# Mutating an antibody Fv against a Rhizobiaceae cupin

The target is a cupin from Rhizobiaceae: MASESQSIVLGPDGGRRYDMGAIQAVFKADGPETQGRFSISEWWVEARHEGPGAHKHDDNDEIFYVIEGAASILVGDAWHQMAKGSICVIPRGTMHDFRNASTSRMGLLNVFVGGPFEEMMPAIVDWYCDNPAKRLD

The starting Fv has a heavy chain (HC) and a light chain (LC), each numbered sequentially: VH: EVQLQQSGAELVRAGSSVKMSCKASGYTFTDYNMNWVKQRPGQGLEWIGYIKPENGKTKYNEKFKGKTTLTVDKSSSTAYMQLRSLTSEDSAVYFCARLENEGPYRRLDYWGQGTTLTVSS VL: DIQMTQTTSSLSASLGDRVTISCRASQDVYRLLNWYQQKPDGTVSLLIYYASDLASGVPSRFSGSGSGTDYSLTISNLEQEDIATYFCQQYYIRPSTFGGGTKLEIK

Backbone model:
């Protein structure tokens, strides 16, 4: 059937969008489309805003690549300043976070390797309704 | 240790209002949303809604909009629920419960002992 | 709204038995499903969250499983203190909803 080994080709406006206020996510590939191997998303954070807060995933590795602006990314105990074009690889079980300490919009490409993280997005959007991203000041 | 101490049982006439309380201790009150749950005999549990103590913002189950008002007093670490225009359908045990607020893994990790409301005609 | 169904409203078992309580959601809740215990005195406590994770202080004889729309709570080696009503709850999206409950009695 058509679900196996399908190519994914999207323009810049393609994907499933999730609005969390100062944070927006666009999922370009979901787990079911990759036979459960990974999901691909963009994460956009408005100037001077915190991200999701320090957390870890036991079932996913994560890859972050800076596609716009500059990011601050927590890996383990240390914050790293990452210019456009920078990458980090976060093994499962490692504490991480991201934030935008700059005066312009930040964009990250993210790859979740492992379980289908995108299934959590409706619950995450619902959570941000009560817990707006905090400003950095 | 986390504790949620609710006010005592209420016997009230139909058509009136009642306000019950839930006093929290053992944690930072403003860090967790306070949820309220209704239990009628034989009907199980119904989620009423919650209040965010930091700023007083609320979310209600649509079934309870217009019936219920949730408030907090941060200085006393106390949440309140007011029910108005009481009918026999409002007779129930009402629980407050703390929402564990760690991302999407939402759960009610500590519950008060419940307040029994009896509405007489 | 997501409807949660526990088709068994009452269950009898003997001490030491293995008991399984079922819960079905009207749509996928992506393992964002919790289990609560209500003792006969009315006391409610959290047992399981995220379908299978034990809450702090809960005995290991309790376990949860399931995915999609079908979930279960298992109690192994049933003890007298396990006399209670058990409720499932989804908190995937608002409004959060509960199953009708399963009352467990010991023969």
């Amino acid at each position: 059937m058509a679900s196996e080994s399908q190519s994914i080709v999207l323009g810049p406006d393609g994907g499933r969008r999730y609005d969390m206020g100062a944070i927006q996510a666009v999922f370009k590939a979901d787990g079911p489309e990759t036979q459960g191997r990974f999901s691909i998303s963009e994460w956009w954070v408005e100037a001077r805003h915190e991200g999701p807060g320090a957390h870890k995933h036991d079932d996913n590795d994560e890859i972050f690549y800076v596609i716009e602006g500059a990011a601050s990314i927590l890996v383990g105990d240390a914050w790293h300043q990452m210019a456009k074009g920078s990458i980090c690889v976060i093994p499962r079980g490692t504490m991480h976070d991201f934030r935008n300490a700059s005066t312009s919009r930040m964009g990250l490409l993210n790859v979740f390797v492992g379980g289908p993280f995108e299934e959590m997005m409706p619950a995450i959007v619902d959570w941000y309704c009560d817990n707006p991203a905090k400003r950095l000041d | 240790e986390v504790q949620l101490q609710q006010s005592g049982a209420e016997l009230v006439r139909a058509g009136s209002s009642v306000k019950m309380s839930c006093k929290a201790s053992g944690y930072t009150f403003t860090d967790y949303n306070m949820n309220w749950v209704k239990q009628r005999p034989g009907q199980g549990l119904e989620w009423i809604g919650y209040i965010k103590p930091e700023n007083g913002k609320t979310k209600y189950n649509e079934k309870f909009k217009g019936k219920t008002t949730l408030t907090v007093d941060k200085s006393s670490s106390t949440a309140y629920m007011q029910l108005r225009s009481l009918t026999s359908e409002d007779s129930a045990v009402y629980f407050c419960a703390r929402l564990e607020n760690e991302g999407p893994y939402r759960r009610l990790d500590y519950w008060g002992q419940g307040t029994t409301l009896t509405v007489s005609s | 709204d997501i409807q949660m169904t526990q088709t068994t409203s009452s269950l009898s078992a003997s001490l030491g038995d293995r008991v399984t309580i079922s819960c079905r959601a009207s749509q996928d809740v992506y393992r964002l499903l919790n289990w609560y215990q209500q003792k006969p005195d009315g006391t409610v406590s959290l047992l399981i969250y995220y379908a299978s994770d034990l809450a702090s202080g809960v005995p290991s004889r309790f376990s949860g499983s399931g995915s999609g729309t079908d979930y279960s709570l298992t109690i192994s080696n049933l003890e007298q203190e396990d006399i209670a009503t058990y409720f499932c709850q989804q908190y995937y999206i608002r409004p959060s909803t509960f199953g009708g409950g399963t009352k467990l009695e010991i023969k």

All structures and binding outcomes here are computed predictions, not measurements.

## HC Gly103 to Glu, LC Arg94 to Thr

What happens when the binder gains an acid and loses a positive charge?

Prediction: Affinity is expected to decrease, so the starting design remains the running best. Neither design settles into a reliable pose, so contacts cannot explain the difference.

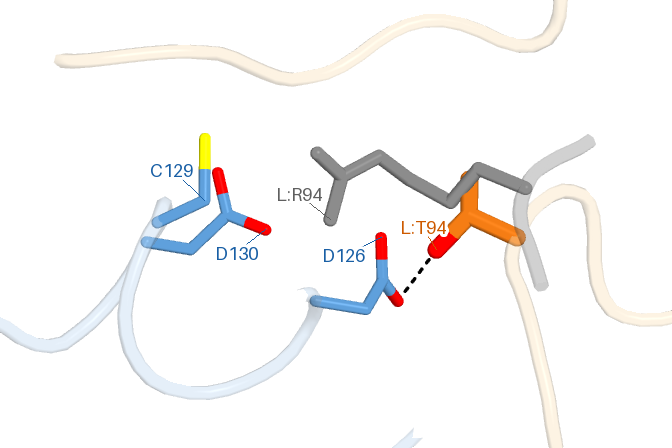
LC Arg94 to Thr near target Asp126, Cys129 and Asp130, with the old side chain gray, the new one orange and target residues blue. Throughout, dashed lines are the polar contacts of just the one model drawn; the text goes by what most predictions agree on, which may be fewer bonds.

## HC Pro104 to Asp, LC Tyr30 to Trp, LC Arg94 to Asn

How does a similar charge shift fare alongside a larger ring?

Prediction: Computed affinity decreases. The pose is still uncertain, and no single mutation can be blamed.

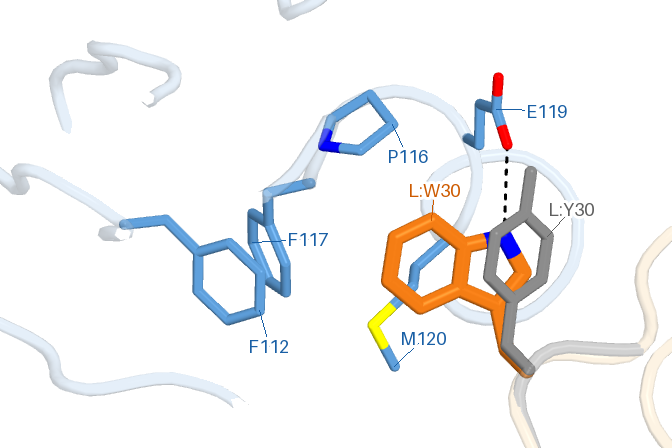
LC Tyr30 to Trp near target Phe117, Glu119 and Met120, with the old binder overlaid on the new pose.

## LC Ile93 to Val

Does one carbon fewer matter in CDR-L3?

Prediction: Modelled affinity is essentially unchanged, and LC Ile93 stays. Both side chains are branched and hydrophobic, and neither yields dependable contacts.

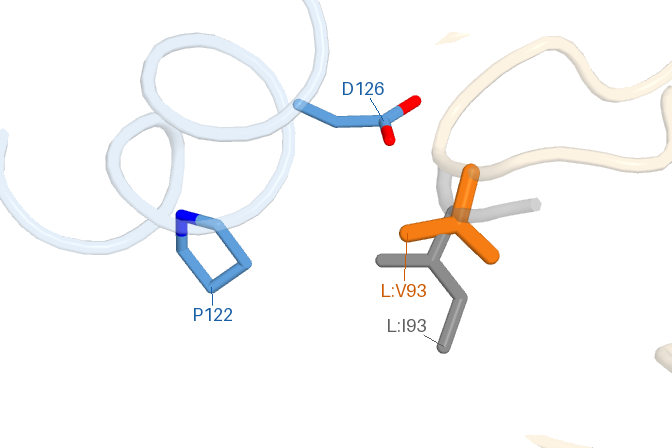
LC Ile93 to Val beside target Pro122 and Asp126.

## HC Gly103 to Arg, HC Arg106 to Asn, LC Ile93 to Tyr

What if an arginine moves along CDR-H3 while CDR-L3 gains a ring?

Prediction: This variant is predicted to weaken binding. Without a trustworthy pose, the cause remains open.

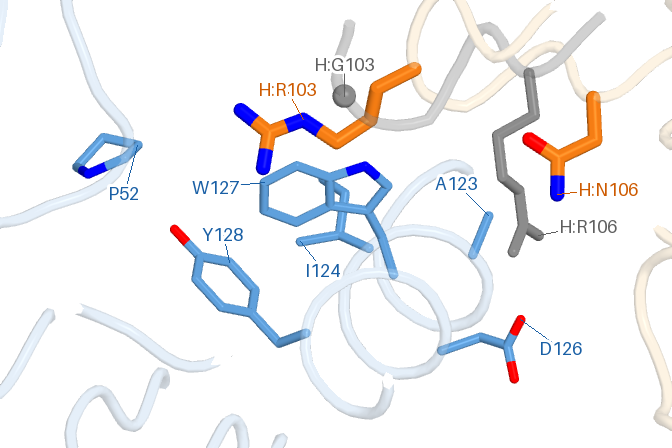
HC Gly103 to Arg and HC Arg106 to Asn near target Pro52, Ile124, Asp126 and Trp127.

## HC Asn33 to Tyr, HC Lys52 to Thr

What comes of changing the other two heavy-chain loops?

Prediction: The pair is expected to reduce affinity. CDR-H1 gains bulk and CDR-H2 loses a charge, but the binder's placement is too uncertain to say which matters.

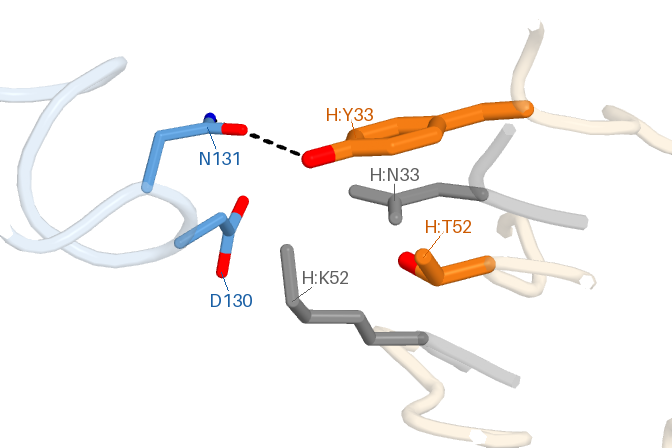
HC Asn33 to Tyr and HC Lys52 to Thr near target Asp130 and Asn131.

## LC Arg94 to Lys

Is one positive side chain as good as another in CDR-L3?

Prediction: Computed affinity increases greatly, and this variant becomes the running best. A well-defined pose appears. LC Lys94 lies against target Asp126 and Asp130, forms salt bridges with both, and makes backbone hydrogen bonds with Asp126.

These acids sit about one helical turn apart, so one amine can reach both. Arginine is also positive, which suggests that lysine's shorter reach or smaller tip makes the difference.

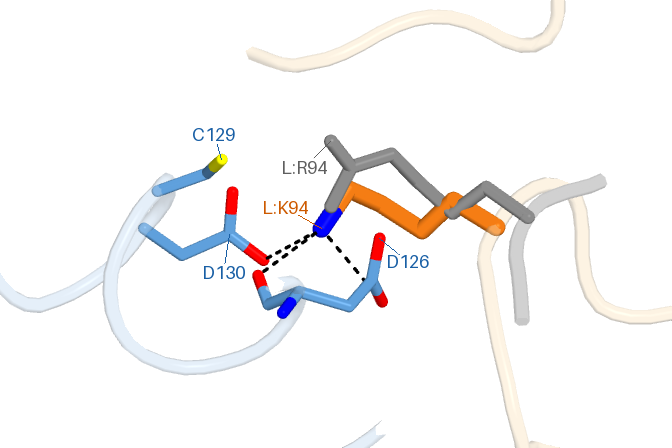
LC Arg94 to Lys beside target Asp126, Cys129 and Asp130.

## HC Tyr50 to His, HC Lys59 to Ser, HC Pro104 to Gly

With LC Lys94 carried forward, what do three smaller side chains do?

Prediction: Binding is predicted to weaken sharply, and the pose becomes unreliable. In the running best, HC Tyr50 hydrogen-bonds to target Asp130, HC Lys59 grazes that acid, and HC Pro104 rests against target Met120, Ala123 and Ile124. The mutations may disturb polar and hydrophobic contacts together.

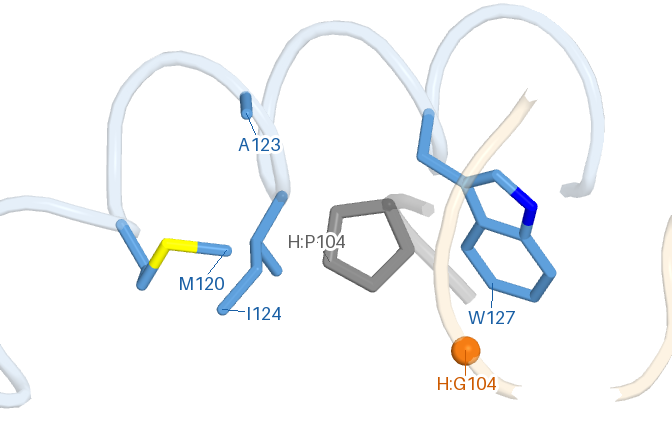
HC Pro104 to Gly near target Met120, Ala123 and Ile124, with the variant overlaid on the earlier pose.

## HC Tyr50 to Met, LC Tyr92 to Asp

What follows when two tyrosines become a thioether and an acid?

Prediction: A large decrease in affinity is expected, with no dependable pose. Methionine lacks the hydroxyl that HC Tyr50 offers target Asp130. LC Tyr92 covers target Pro122 and Ala123, a nonpolar patch that probably suits a carboxylate poorly. Either mutation could be responsible.

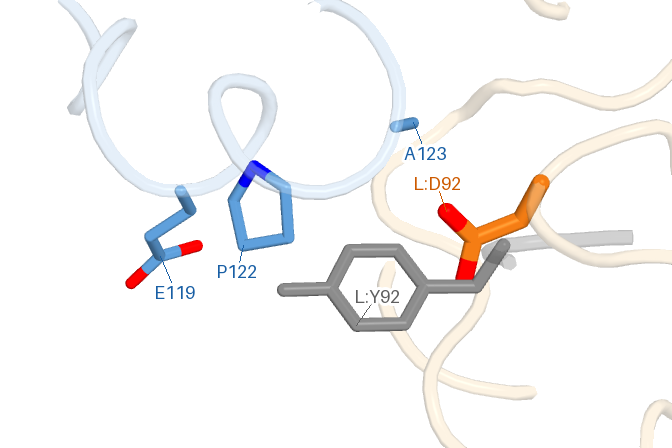
LC Tyr92 to Asp beside target Glu119, Pro122 and Ala123.

## LC Tyr30 to Phe, LC Tyr92 to Asp

How does the same aspartate fare with a different partner?

Prediction: Modelled affinity again decreases steeply, and the pose is uncertain. LC Tyr30, which lies against target Glu119, loses only a hydroxyl. Suspicion falls on the shared LC Tyr92 to Asp, although neither variant isolates it.

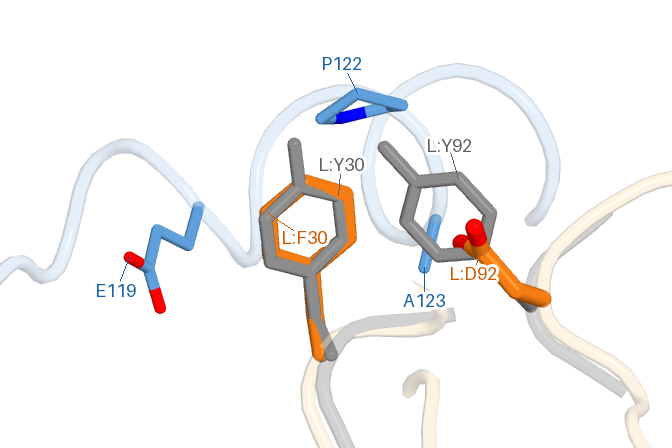
LC Tyr92 to Asp and LC Tyr30 to Phe near target Glu119, Pro122 and Ala123.

## HC Pro104 to Leu

What does a flexible hydrophobic side chain do in place of proline's ring?

Prediction: This mutation is expected to reduce affinity. Proline meets target Met120, Ala123 and Ile124, whereas leucine keeps only Ile124. HC Asn101 also loses its hydrogen bond to target Trp127, suggesting that proline helps shape this version of CDR-H3.

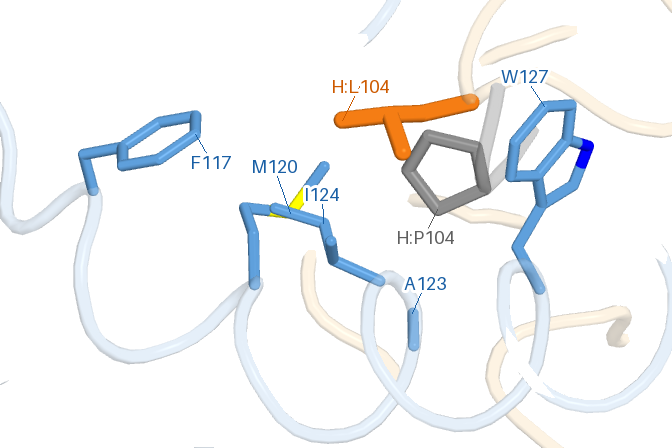
HC Pro104 to Leu near target Met120, Ala123, Ile124 and Trp127.

## HC Asn101 to Leu

What if a CDR-H3 amide becomes a hydrocarbon of similar size?

Prediction: Much weaker binding is predicted, and the pose is no longer well defined. HC Asn101 sits against target Trp127 and hydrogen-bonds to both Trp127 and Asn131. Leucine's side chain can make neither bond, so polarity here probably matters.

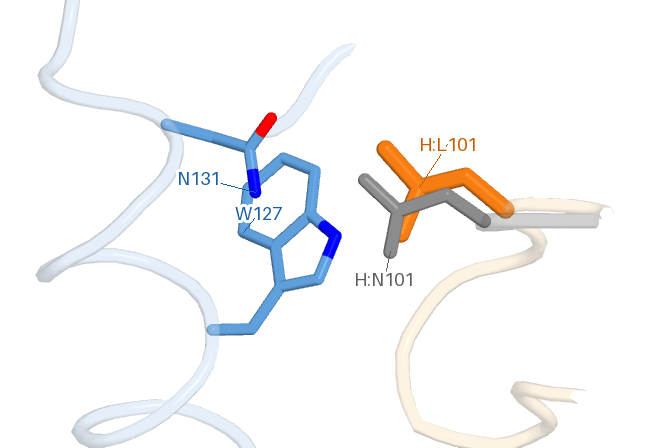
HC Asn101 to Leu near target Trp127 and Asn131, with the variant overlaid on the earlier pose.

## HC Asn101 to Thr, LC Tyr30 to Asp, LC Leu32 to Tyr

How does a polar replacement there fare alongside two CDR-L1 mutations?

Prediction: Computed affinity decreases greatly, leaving no reliable pose. Threonine may be too short to reproduce asparagine's hydrogen bonds. LC Asp30 would put an acid beside target Glu119, and LC Tyr32 would bring a hydroxyl to where leucine meets target Met120. These possible causes cannot be separated.

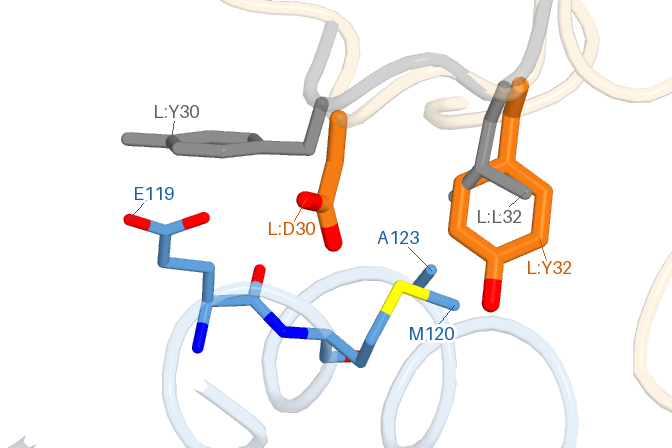
LC Tyr30 to Asp and LC Leu32 to Tyr near target Glu119, Met120 and Ala123, with the variant overlaid on the earlier pose.

## HC Asn101 to Asp, HC Gly103 to Ile, HC Pro104 to Leu

What happens when CDR-H3 takes an acid and two branched hydrophobic residues?

Prediction: The combination is expected to enhance affinity and becomes the running best. HC Asp101 keeps the hydrogen bonds to target Trp127 and Asn131, despite the nearby negative charge of target Asp130. Where HC Gly103 offers a backbone hydrogen bond to target Trp127, isoleucine nestles among target Pro52, His55, Ile124 and Trp127. HC Leu104 only skims target His57, Met120 and Ile124.

The pose shifts. HC Tyr105 gains a hydrogen bond to the backbone of target Lys56, and LC Tyr30 reaches target Met120. Target Asp126 loses its contact with LC Ile93 and its backbone hydrogen bonds with LC Lys94.

Burying the isoleucine plausibly helps, though no variant isolates it. HC Pro104 to Leu is unfavorable alone, yet is carried forward in this company.

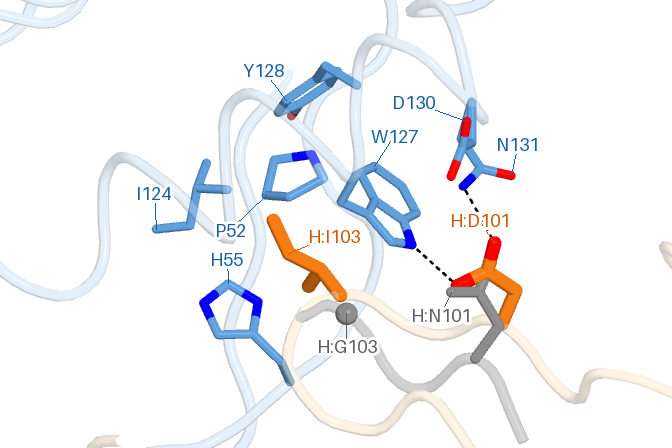
HC Asn101 to Asp and HC Gly103 to Ile near target Pro52, His55, Ile124, Trp127 and Asn131.

## LC Tyr30 to Ala, LC Leu32 to Phe

What if CDR-L1 gives up a ring at one position and gains one at another?

Prediction: The pair is predicted to strengthen binding greatly, making this the running best. LC Ala30 still touches target Glu119 but gives up tyrosine's contact with Met120. LC Phe32 covers target Met120, as leucine does, and extends to Ala123. Elsewhere, HC Ile103 reaches target Tyr128 and HC Leu104 settles against target His55, while LC Lys94 loses its close packing with target Asp126 but keeps the salt bridge.

Phenylalanine may suit this nonpolar helix face, with alanine making room, but the credit belongs to the pair.

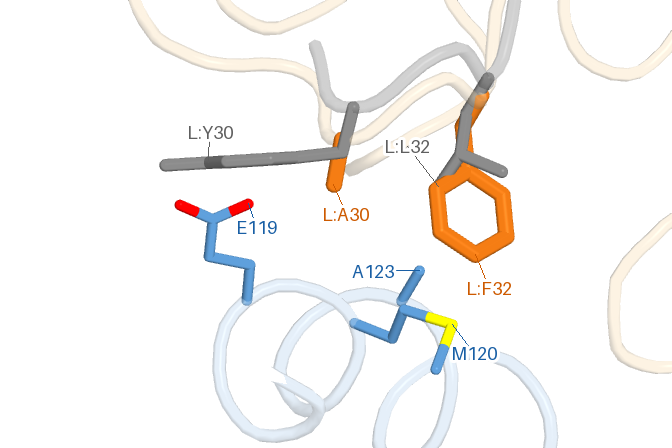
LC Tyr30 to Ala and LC Leu32 to Phe beside target Glu119, Met120 and Ala123.

## LC Tyr50 to Phe, LC Asp53 to Leu, LC Tyr92 to Trp

How does the target respond to a more hydrophobic light chain?

Prediction: Modelled affinity decreases sharply. LC position 50 brushes target Met120 with either ring, and LC Leu53 removes a like-charge pairing with target Asp58. LC Trp92 lies against target Glu119, Pro122 and Ala123 but lacks tyrosine's hydrogen bond to the Glu119 backbone. HC Tyr105 also slips off target His55.

These losses may outweigh the new contacts of HC Lys52 with target Asn131 and HC Leu104 with target Met120, though each mutation's share is unknown.

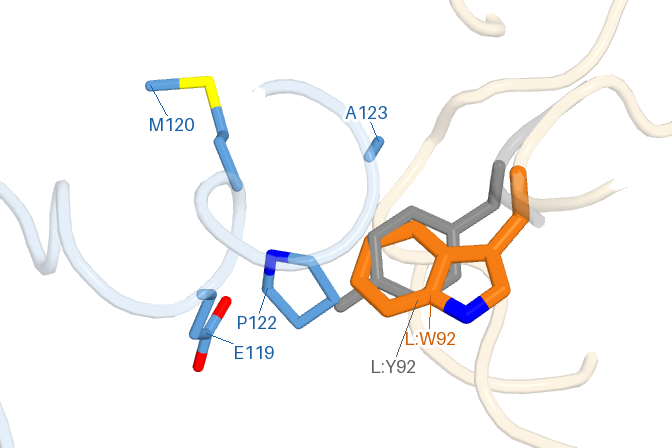
LC Tyr92 to Trp near target Glu119, Met120, Pro122 and Ala123.

## HC Gly56 to Asp

What does an added acid do in CDR-H2?

Prediction: Expected affinity stays about level, and the running best keeps glycine. Neither residue makes a lasting contact with the target, which probably explains the indifference.

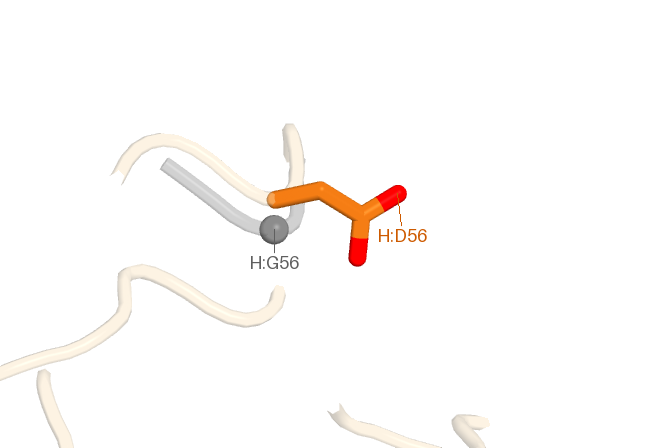
HC Gly56 to Asp, with no target residue close enough to be drawn.

## HC Glu102 to Asp, HC Tyr105 to Leu

What comes of a shorter acid and an aliphatic replacement for tyrosine in CDR-H3?

Prediction: These mutations are predicted to weaken binding. Either acid at HC position 102 only grazes target Trp127. HC Tyr105 leans on target His55 and hydrogen-bonds to the Lys56 backbone, while leucine makes no stable contact.

HC Asp101 also loses its bond to target Asn131, and HC Arg106 its salt bridge to target Asp130. New contacts from HC Lys52 and HC Arg106 apparently do not compensate. Losing the tyrosine is the likelier cause, though it is not tested alone.

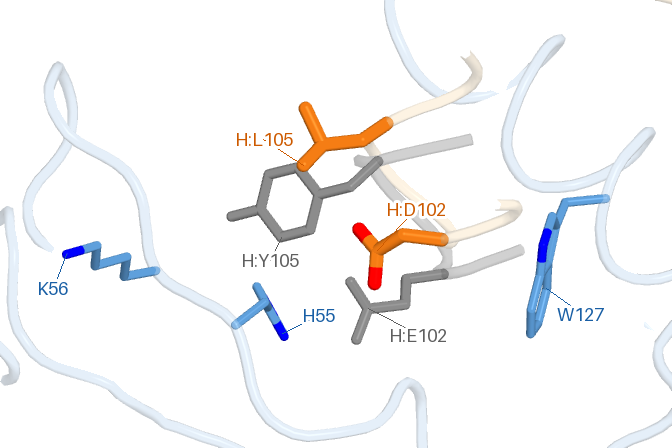
HC Tyr105 to Leu and HC Glu102 to Asp near target His55, Lys56 and Trp127.

## The overall best design

The best design carries HC Asn101 to Asp, Gly103 to Ile and Pro104 to Leu, together with LC Tyr30 to Ala, Leu32 to Phe and Arg94 to Lys. Its modelled interface is well defined, and its predicted affinity is far higher than the starting design's.

Its sequence is: VH: EVQLQQSGAELVRAGSSVKMSCKASGYTFTDYNMNWVKQRPGQGLEWIGYIKPENGKTKYNEKFKGKTTLTVDKSSSTAYMQLRSLTSEDSAVYFCARLEDEILYRRLDYWGQGTTLTVSS VL: DIQMTQTTSSLSASLGDRVTISCRASQDVARFLNWYQQKPDGTVSLLIYYASDLASGVPSRFSGSGSGTDYSLTISNLEQEDIATYFCQQYYIKPSTFGGGTKLEIK

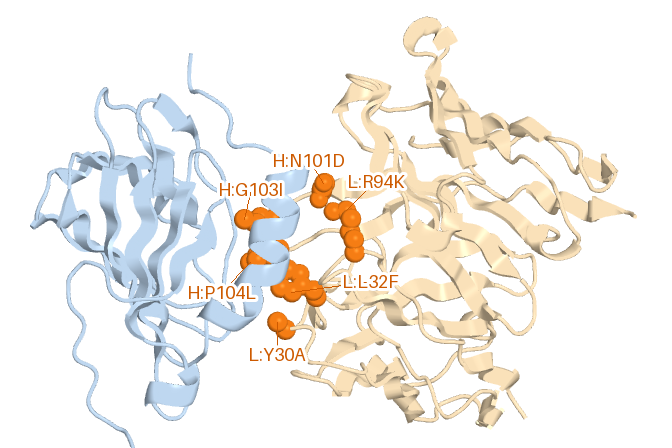
The whole final complex, with the target pale blue, the binder pale orange and side chains that differ from the start as orange spheres.

## What does this target want from a binder?

The predictions favor a binder that follows the target's helical stretch from Glu119 to Asp130. Target Asp126 and Asp130 call for positive partners, above all lysine at LC 94, the only single mutation predicted to raise affinity. HC Arg106 pairs with both acids, while HC Lys59, Tyr50 and Lys52 gather around target Asp130.

On the nonpolar surface, the predictions favor phenylalanine at LC 32 over target Met120 and Ala123, paired with a small LC Ala30. Tyrosine at LC 92 both covers target Pro122 and Ala123 and bonds to the Glu119 backbone. In CDR-H3, the favored combination has Asp or Asn at HC 101 bonding to target Trp127 and Asn131, a hydrophobic HC Ile103 among target Pro52, Ile124, Trp127 and Tyr128, and HC Leu104 and Tyr105 against the target's His55 loop.

The predictions argue against leucine at HC 101 and against HC Pro104 to Leu on its own. Less certainly, because the mutations come in groups, they discourage acids at LC 30 or 92 near target Glu119, and replacing the hydrogen-bonding tyrosines at HC 50, HC 105 and LC 92. Added hydrophobic surface appears to pay when those polar anchors stay in place.